Designing a minibinder for an anti-sigma factor antagonist

The target is the anti-sigma factor antagonist from a Pseudomonadota bacterium.

Target sequence: MRWLKLPRRGVRRMNVTSRTEDGVVIVSVEGRVHRERARQFMLEAKLAIGDQWGGRVLLDCQNMTYISTAGLREVLLIAKKISRHQGRFAICTLAEGIDRAFEVIGFDQIIDIHKSSEAALASIS

Starting binder: MSEKKAKEFLKIMKEILKKIFNKKTYTEEDKEFVDFLLDIIKFVAPSNNSEEFQKEAKEILKEV

Predicted complex (target, then binder):
Amino acid sequence: MRWLKLPRRGVRRMNVTSRTEDGVVIVSVEGRVHRERARQFMLEAKLAIGDQWGGRVLLDCQNMTYISTAGLREVLLIAKKISRHQGRFAICTLAEGIDRAFEVIGFDQIIDIHKSSEAALASIS
Amino acid sequence: MSEKKAKEFLKIMKEILKKIFNKKTYTEEDKEFVDFLLDIIKFVAPSNNSEEFQKEAKEILKEV
């Protein structure tokens, strides 16, 4: 096993957790959302949201260090489903490089994005 | 989204798509990124009732 090298493309487990704060479902994603983990991200996010698609949902990216295009597409699908159920959705605390990439492609113009969880919670109250 | 922001968004999308299609090598990652950008446009279009936006969005989707 020691002579077998694996690529360092996010072999660490991505972690998705959740909590409810003042009626808002806060989904926290940690680590790297690589292409091969995008479907896992969606499944875990769905489990965290449960039946709250028409409620208020916050994606907390404070500990997310990378997200692939496939991961971004899953975020867009989450936003679409929440919108279809008349819910509210926001993203917060994107790392500086990720935040900048979102601005370049205009992603921040279609999804509510904030620098802090406090600002995001206020926007979806 | 305001009409002004919607126009700026489509301009950015056109510029990005043009750059990708002018690359010497078109990769599978490029195809996935193009598909993502088209999904964003499709996400925005139903919620924007501007005739100008709808016409321009259709032109982009038709060209790709």

Every structure and outcome here is a computed prediction, and none is a laboratory measurement.

1. The starting binder is the first parent, the design to beat. On its second helix, Phe36 rests against target Thr69, Leu72, Arg73, Ile105 and Phe107, and Phe43 against target Leu76, Ala79 and Lys80. What follows from changing phenylalanine 36 to methionine and phenylalanine 43 to tyrosine? Prediction: Modelled affinity decreases. The candidate cannot be placed reliably on the target. This largely nonpolar surface may prefer plain aromatic rings, though either change could be responsible.

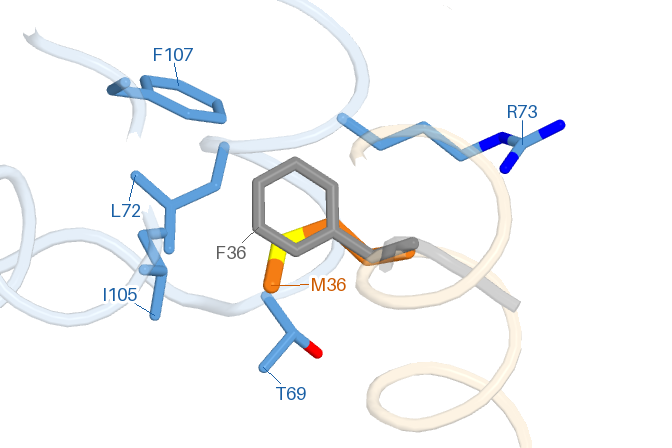
Phenylalanine 36 (gray) to methionine (orange), with target Thr69, Leu72, Arg73, Ile105 and Phe107 in blue. The close-ups each come from a single predicted structure, whose polar contacts are dashed; the text goes by what most predictions agree on, which may be fewer bonds.

2. Ile16, on the binder's first helix, lies against target Ile105. How does isoleucine 16 to glutamine fare? Prediction: Computed binding is reduced. No dependable bound structure emerges, perhaps because a polar amide replaces a hydrophobic contact that this parent needs.

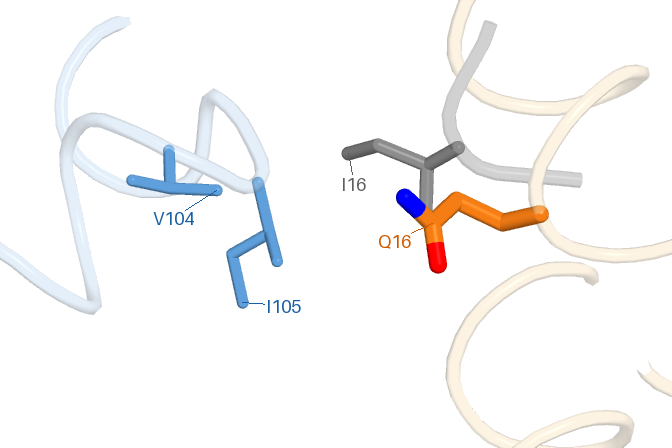
Isoleucine 16 to glutamine, with target Val104 and Ile105.

3. Binder Met13, on the same helix, also meets target Ile105. What about methionine 13 to phenylalanine? Prediction: Expected affinity decreases. The new contacts are uncertain, but a rigid ring may be harder to accommodate in this parent than a flexible chain.

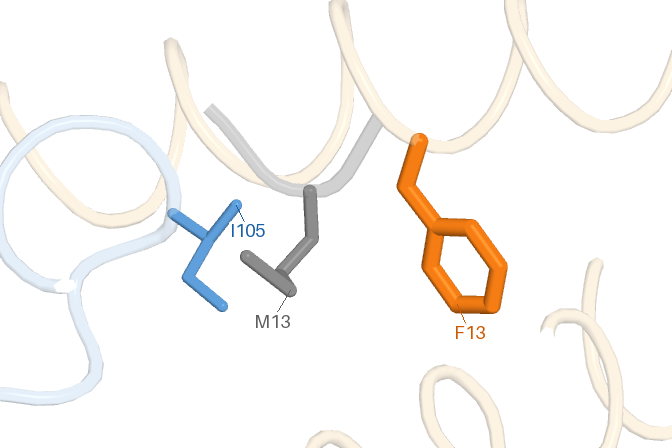
Methionine 13 to phenylalanine, with target Ile105.

4. Binder Met13 touches target Ile105, while Pro46, on the second helix, has no consistent partner. What comes of methionine 13 to leucine with proline 46 to glutamate? Prediction: Modelled binding is improved, and this candidate becomes the parent. Leu13 only grazes target Ile105, Glu46 forms a salt bridge with target Lys80, and binder Phe9 now meets target Ile110. The charge pair is a plausible cause, although neither change is tested alone.

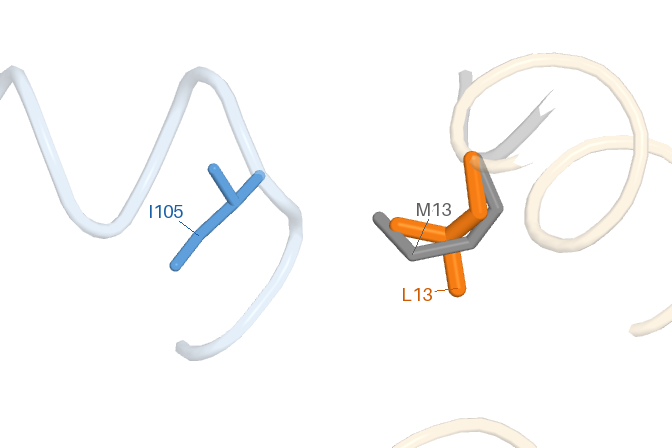
Methionine 13 to leucine, with target Ile105.

5. Binder Phe36 keeps its earlier partners, and Phe43 now lies against target Leu76, Lys80 and Ile110. How do phenylalanine 36 to methionine and phenylalanine 43 to tyrosine fare in this parent? Prediction: Computed affinity decreases again. The binder's placement is unclear, suggesting that the added salt bridge cannot make up for altering both rings.

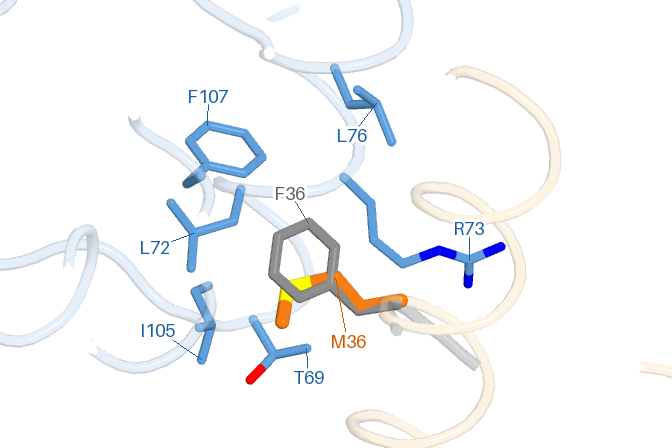
Phenylalanine 36 to methionine, with target residues including Leu72, Leu76 and Phe107.

6. Binder Asp35 brushes target Arg73, while its neighbour Phe36 covers the target patch around Leu72, Ile105 and Phe107. What happens with aspartate 35 to glutamate and phenylalanine 36 to tyrosine? Prediction: Modelled binding is greatly reduced, with no trustworthy arrangement of the complex. Burying a hydroxyl among nonpolar groups may be costly, though the longer acid could contribute.

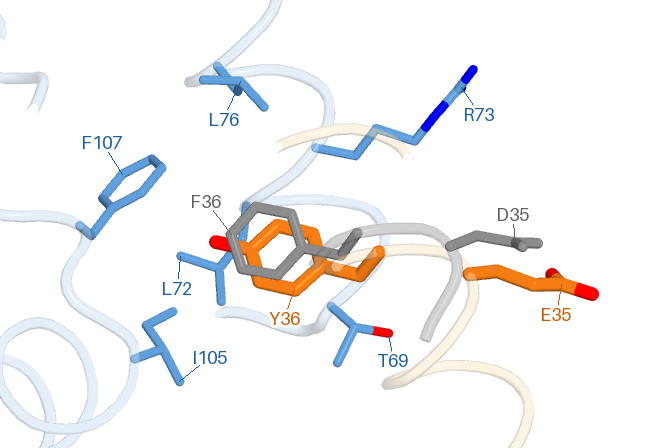
Phenylalanine 36 to tyrosine and aspartate 35 to glutamate, with target residues including Leu72, Arg73 and Phe107.

7. Met1, in the binder's opening loop, touches target Gln109, and second-helix Asp39 forms a salt bridge with target Arg73. What do methionine 1 to histidine and aspartate 39 to glutamine do? Prediction: Expected affinity decreases. Neither new residue can be located confidently. A neutral amide cannot keep the salt bridge, which may explain part of the loss.

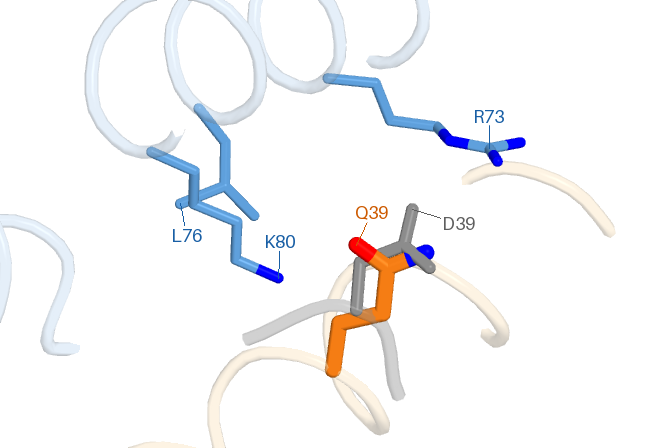
Aspartate 39 to glutamine, with target Arg73, Leu76 and Lys80.

8. Binder Leu13 makes glancing contact with target Ile105. What is the effect of leucine 13 to phenylalanine? Prediction: Computed binding is reduced, and the bound geometry is uncertain. As in candidate 3, the ring alone is unfavorable, possibly because of its bulk.

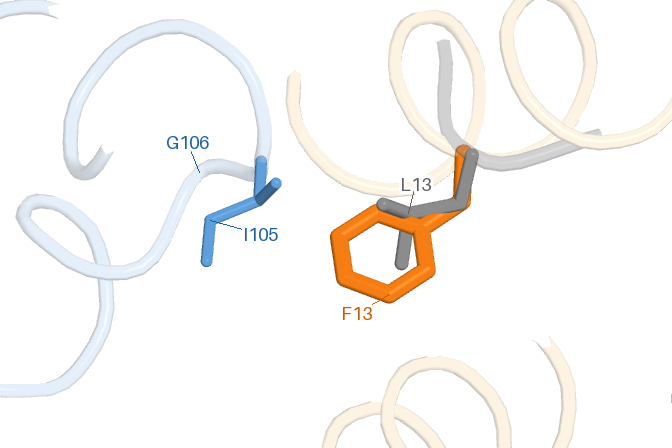
Leucine 13 to phenylalanine, with target Ile105 and Gly106.

9. Glu32, on the binder's second helix, lies against target Arg35 and Thr69 and forms a salt bridge with that arginine. How about glutamate 32 to isoleucine? Prediction: Modelled affinity decreases. No reliable complex results, probably because a branched hydrocarbon offers the arginine no opposite charge.

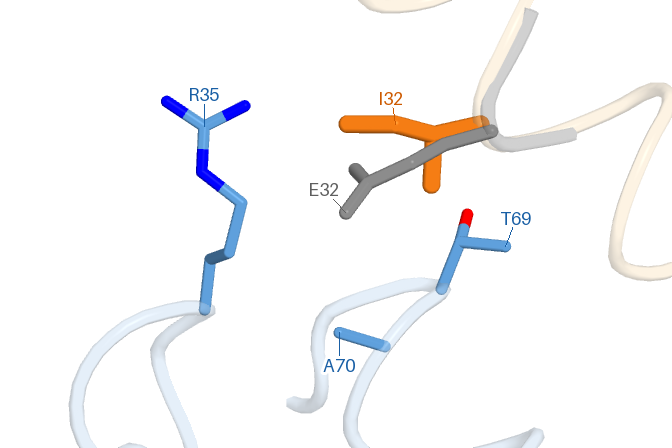
Glutamate 32 to isoleucine, with target Arg35, Thr69 and Ala70.

10. Binder Ile40, on the second helix, presses against target Ile110. What does isoleucine 40 to alanine bring? Prediction: Computed affinity increases, making this the new parent. Ala40 just skims target Leu76 and Ile110. Binder Ile12 gains contact with target Ile105, binder Phe43 reaches target Ala79, and binder Met1 shifts from target Gln109 to Ile110. The smaller side chain may let both helices settle more snugly.

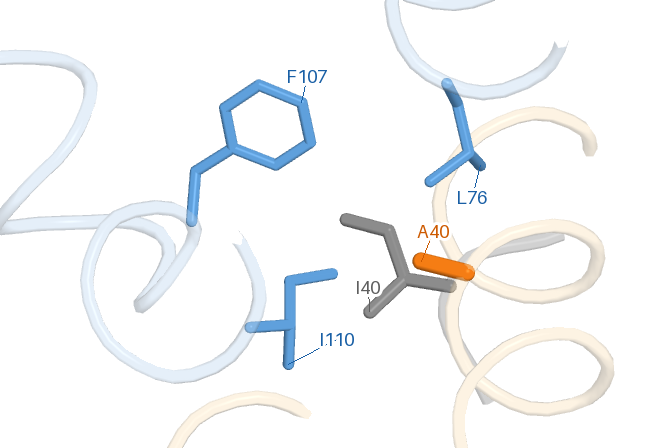
Isoleucine 40 to alanine, with target Leu76, Phe107 and Ile110.

11. Binder Glu32 pairs with target Arg35 and touches Thr69, while binder Asp39 pairs with target Arg73. What results from glutamate 32 to glutamine and aspartate 39 to glutamine? Prediction: Expected binding is sharply reduced, and the binder finds no convincing position. Amides can form hydrogen bonds but lack charge, so losing both salt bridges is the likely cause.

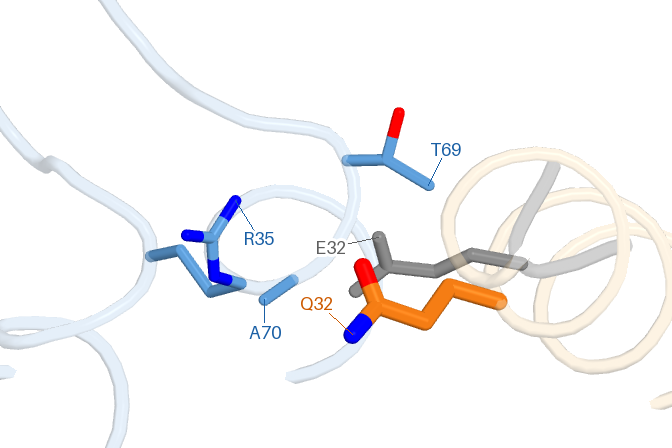
Glutamate 32 to glutamine, with target Arg35, Thr69 and Ala70.

12. Binder Leu13 grazes target Ile105, and Glu29, early in the second helix, has no lasting contact. How do leucine 13 to phenylalanine and glutamate 29 to aspartate fare? Prediction: Modelled binding is improved, and both changes pass into the parent. Phe13 has no stable target partner, whereas Asp29 forms a salt bridge with target Arg35. Since Phe13 alone is unfavorable in earlier parents, the shorter acid seems the likelier contributor, though it is never tested separately.

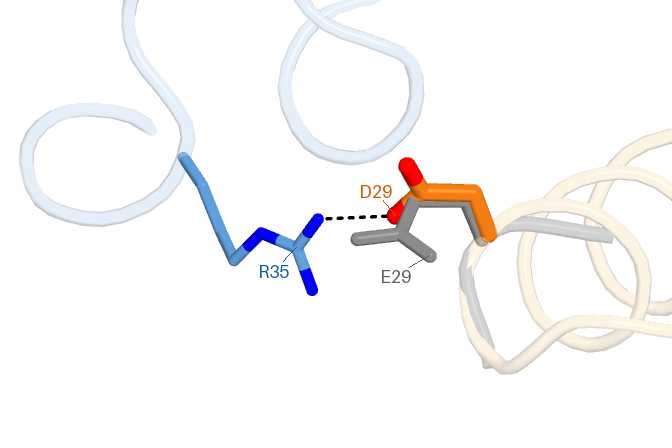
Glutamate 29 to aspartate, with target Arg35.

13. Asn22, on the binder's first helix, has no regular partner, while Glu32 meets target Arg35 and Thr69. What about asparagine 22 to serine with glutamate 32 to aspartate? Prediction: Computed affinity decreases steeply, leaving the contacts unresolved. Aspartate keeps the charge but may lack the reach needed here, and an effect of serine cannot be excluded.

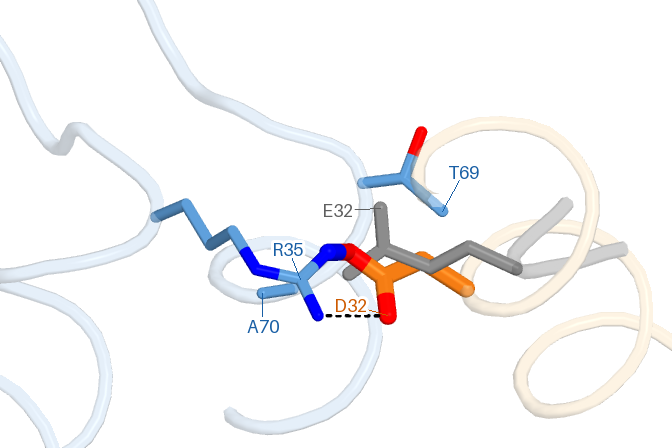
Glutamate 32 to aspartate, with target Arg35, Thr69 and Ala70.

14. Binder Ile16 still rests on target Ile105. What does isoleucine 16 to glutamine do in this parent? Prediction: Modelled binding is essentially unchanged, and the parent keeps Ile16. Gln16 lightly brushes target Val104 and Ile105. Contacts gained since candidate 2 may make the interface less dependent on this position.

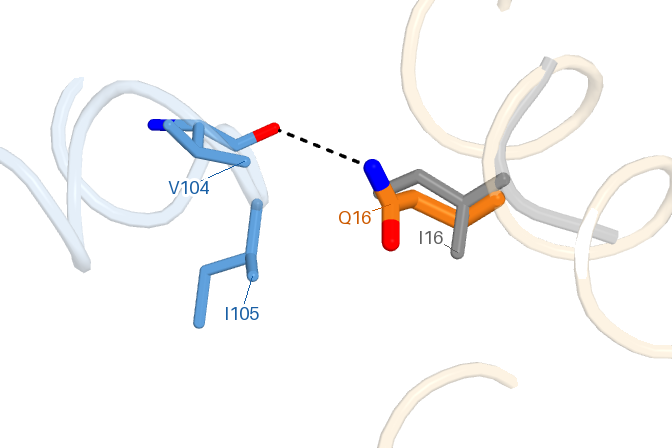
Isoleucine 16 to glutamine, with target Val104 and Ile105.

15. Ile12, on the binder's first helix, sits against target Ile105 and Gly106, and binder loop residue Tyr26 has no persistent contact. What follows from isoleucine 12 to leucine and tyrosine 26 to lysine? Prediction: Expected binding is much reduced, with no well-defined complex. Leucine's different branching may fit poorly, or losing the tyrosine may unsettle the binder's own fold.

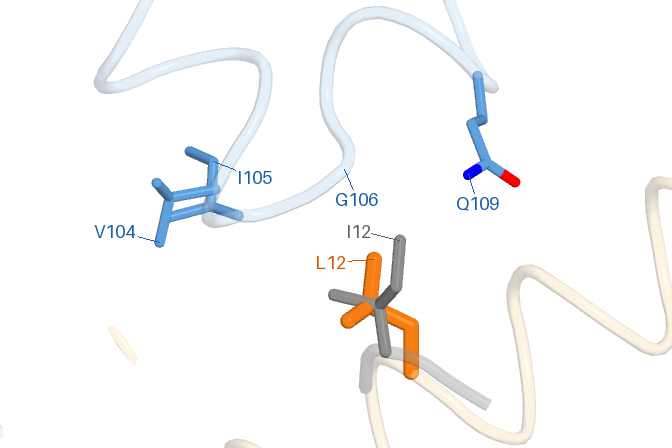
Isoleucine 12 to leucine, with target Val104, Ile105, Gly106 and Gln109.

16. Lys7, on the binder's first helix, has no consistent target partner. How does lysine 7 to leucine fare? Prediction: Computed affinity increases, and the candidate becomes the parent. Leu7 has no such partner either, so the contacts do not explain the gain.

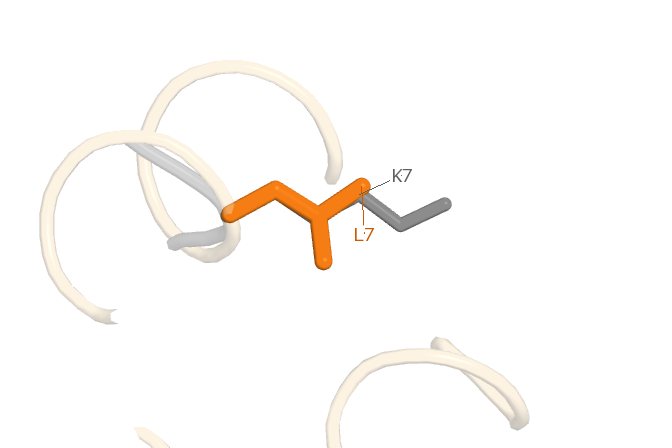
Lysine 7 to leucine, with no target residue near enough to draw.

17. Binder Glu32 engages target Arg35 and Thr69, and binder Phe43 covers target Leu76, Ala79, Lys80 and Ile110. What happens with glutamate 32 to histidine and phenylalanine 43 to methionine? Prediction: There is a large decrease in modelled affinity. The new contacts cannot be read reliably, but removing an acid and a broad ring probably weakens two separate anchors.

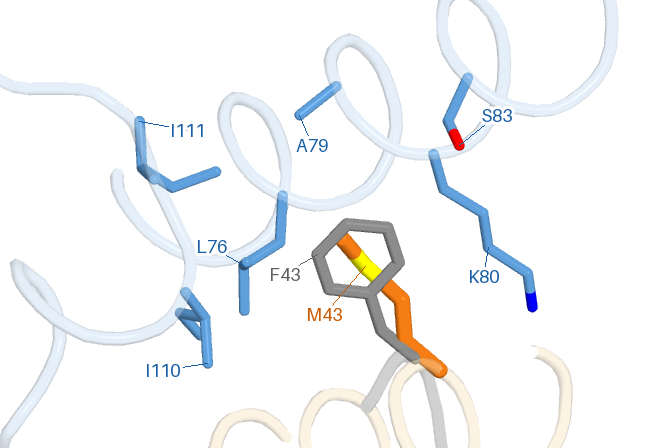
Phenylalanine 43 to methionine, with target residues including Leu76, Ala79, Lys80 and Ile110.

18. Binder Met1 touches target Ile110, and binder Ile12 meets target Ile105 and Gly106. What comes of methionine 1 to tyrosine and isoleucine 12 to valine? Prediction: Computed binding is strongly reduced, and the binder's position is in doubt. Valine may leave a gap, tyrosine may crowd the interface, or both.

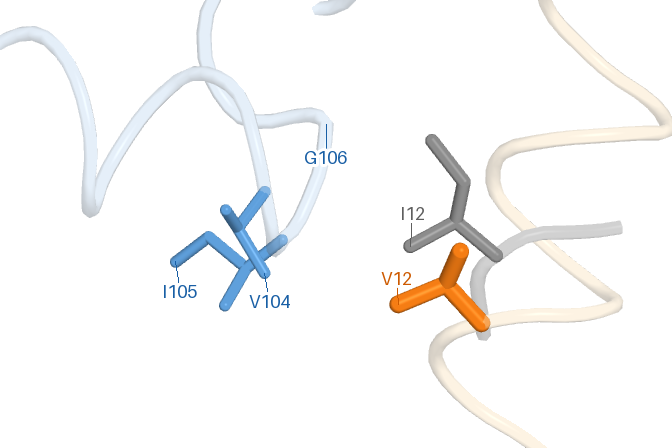
Isoleucine 12 to valine, with target Val104, Ile105 and Gly106.

Candidate 16 is the best overall, with a confidently modelled interface and predicted binding greatly improved over the start. It carries Leu7, Phe13, Asp29, Ala40 and Glu46.

Final binder: MSEKKALEFLKIFKEILKKIFNKKTYTEDDKEFVDFLLDAIKFVAESNNSEEFQKEAKEILKEV

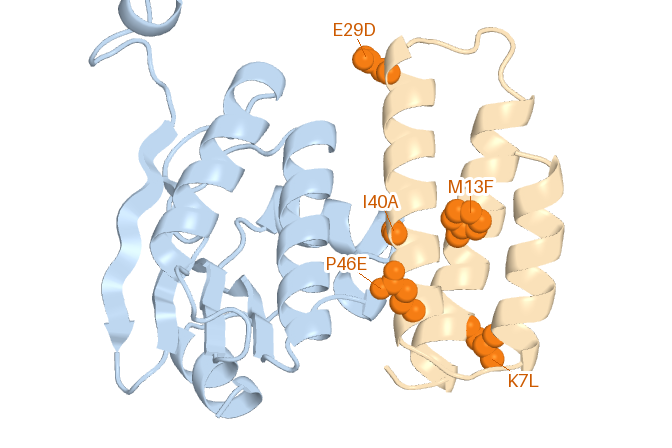
The final complex, with the target pale blue, the binder pale orange and side chains that differ from the start as orange spheres.

For this target, the predictions favor a hydrophobic center bordered by acids. Binder Phe36 and Phe43 cover the target surface around Leu72, Leu76, Ile105, Phe107 and Ile110, with a small alanine preferred over isoleucine between them at position 40. Nonpolar binder residues Met1, Phe9, Ile12, Ile16, Phe33 and Val44 add packing around target Ile105 and Ile110. At the rim, binder Asp29 and Glu32 pair with target Arg35, Asp39 with target Arg73, and Glu46 with target Lys80 and Arg84. Leucine is also favored at binder position 7, for unclear reasons.

The predictions argue against replacing binder Glu32 or introducing Phe13 on its own, and a polar residue at 16 is tolerated only in a later parent. They also discourage neutralizing Asp39 or altering Ile12, Phe36 or Phe43, although that evidence comes entirely from paired changes.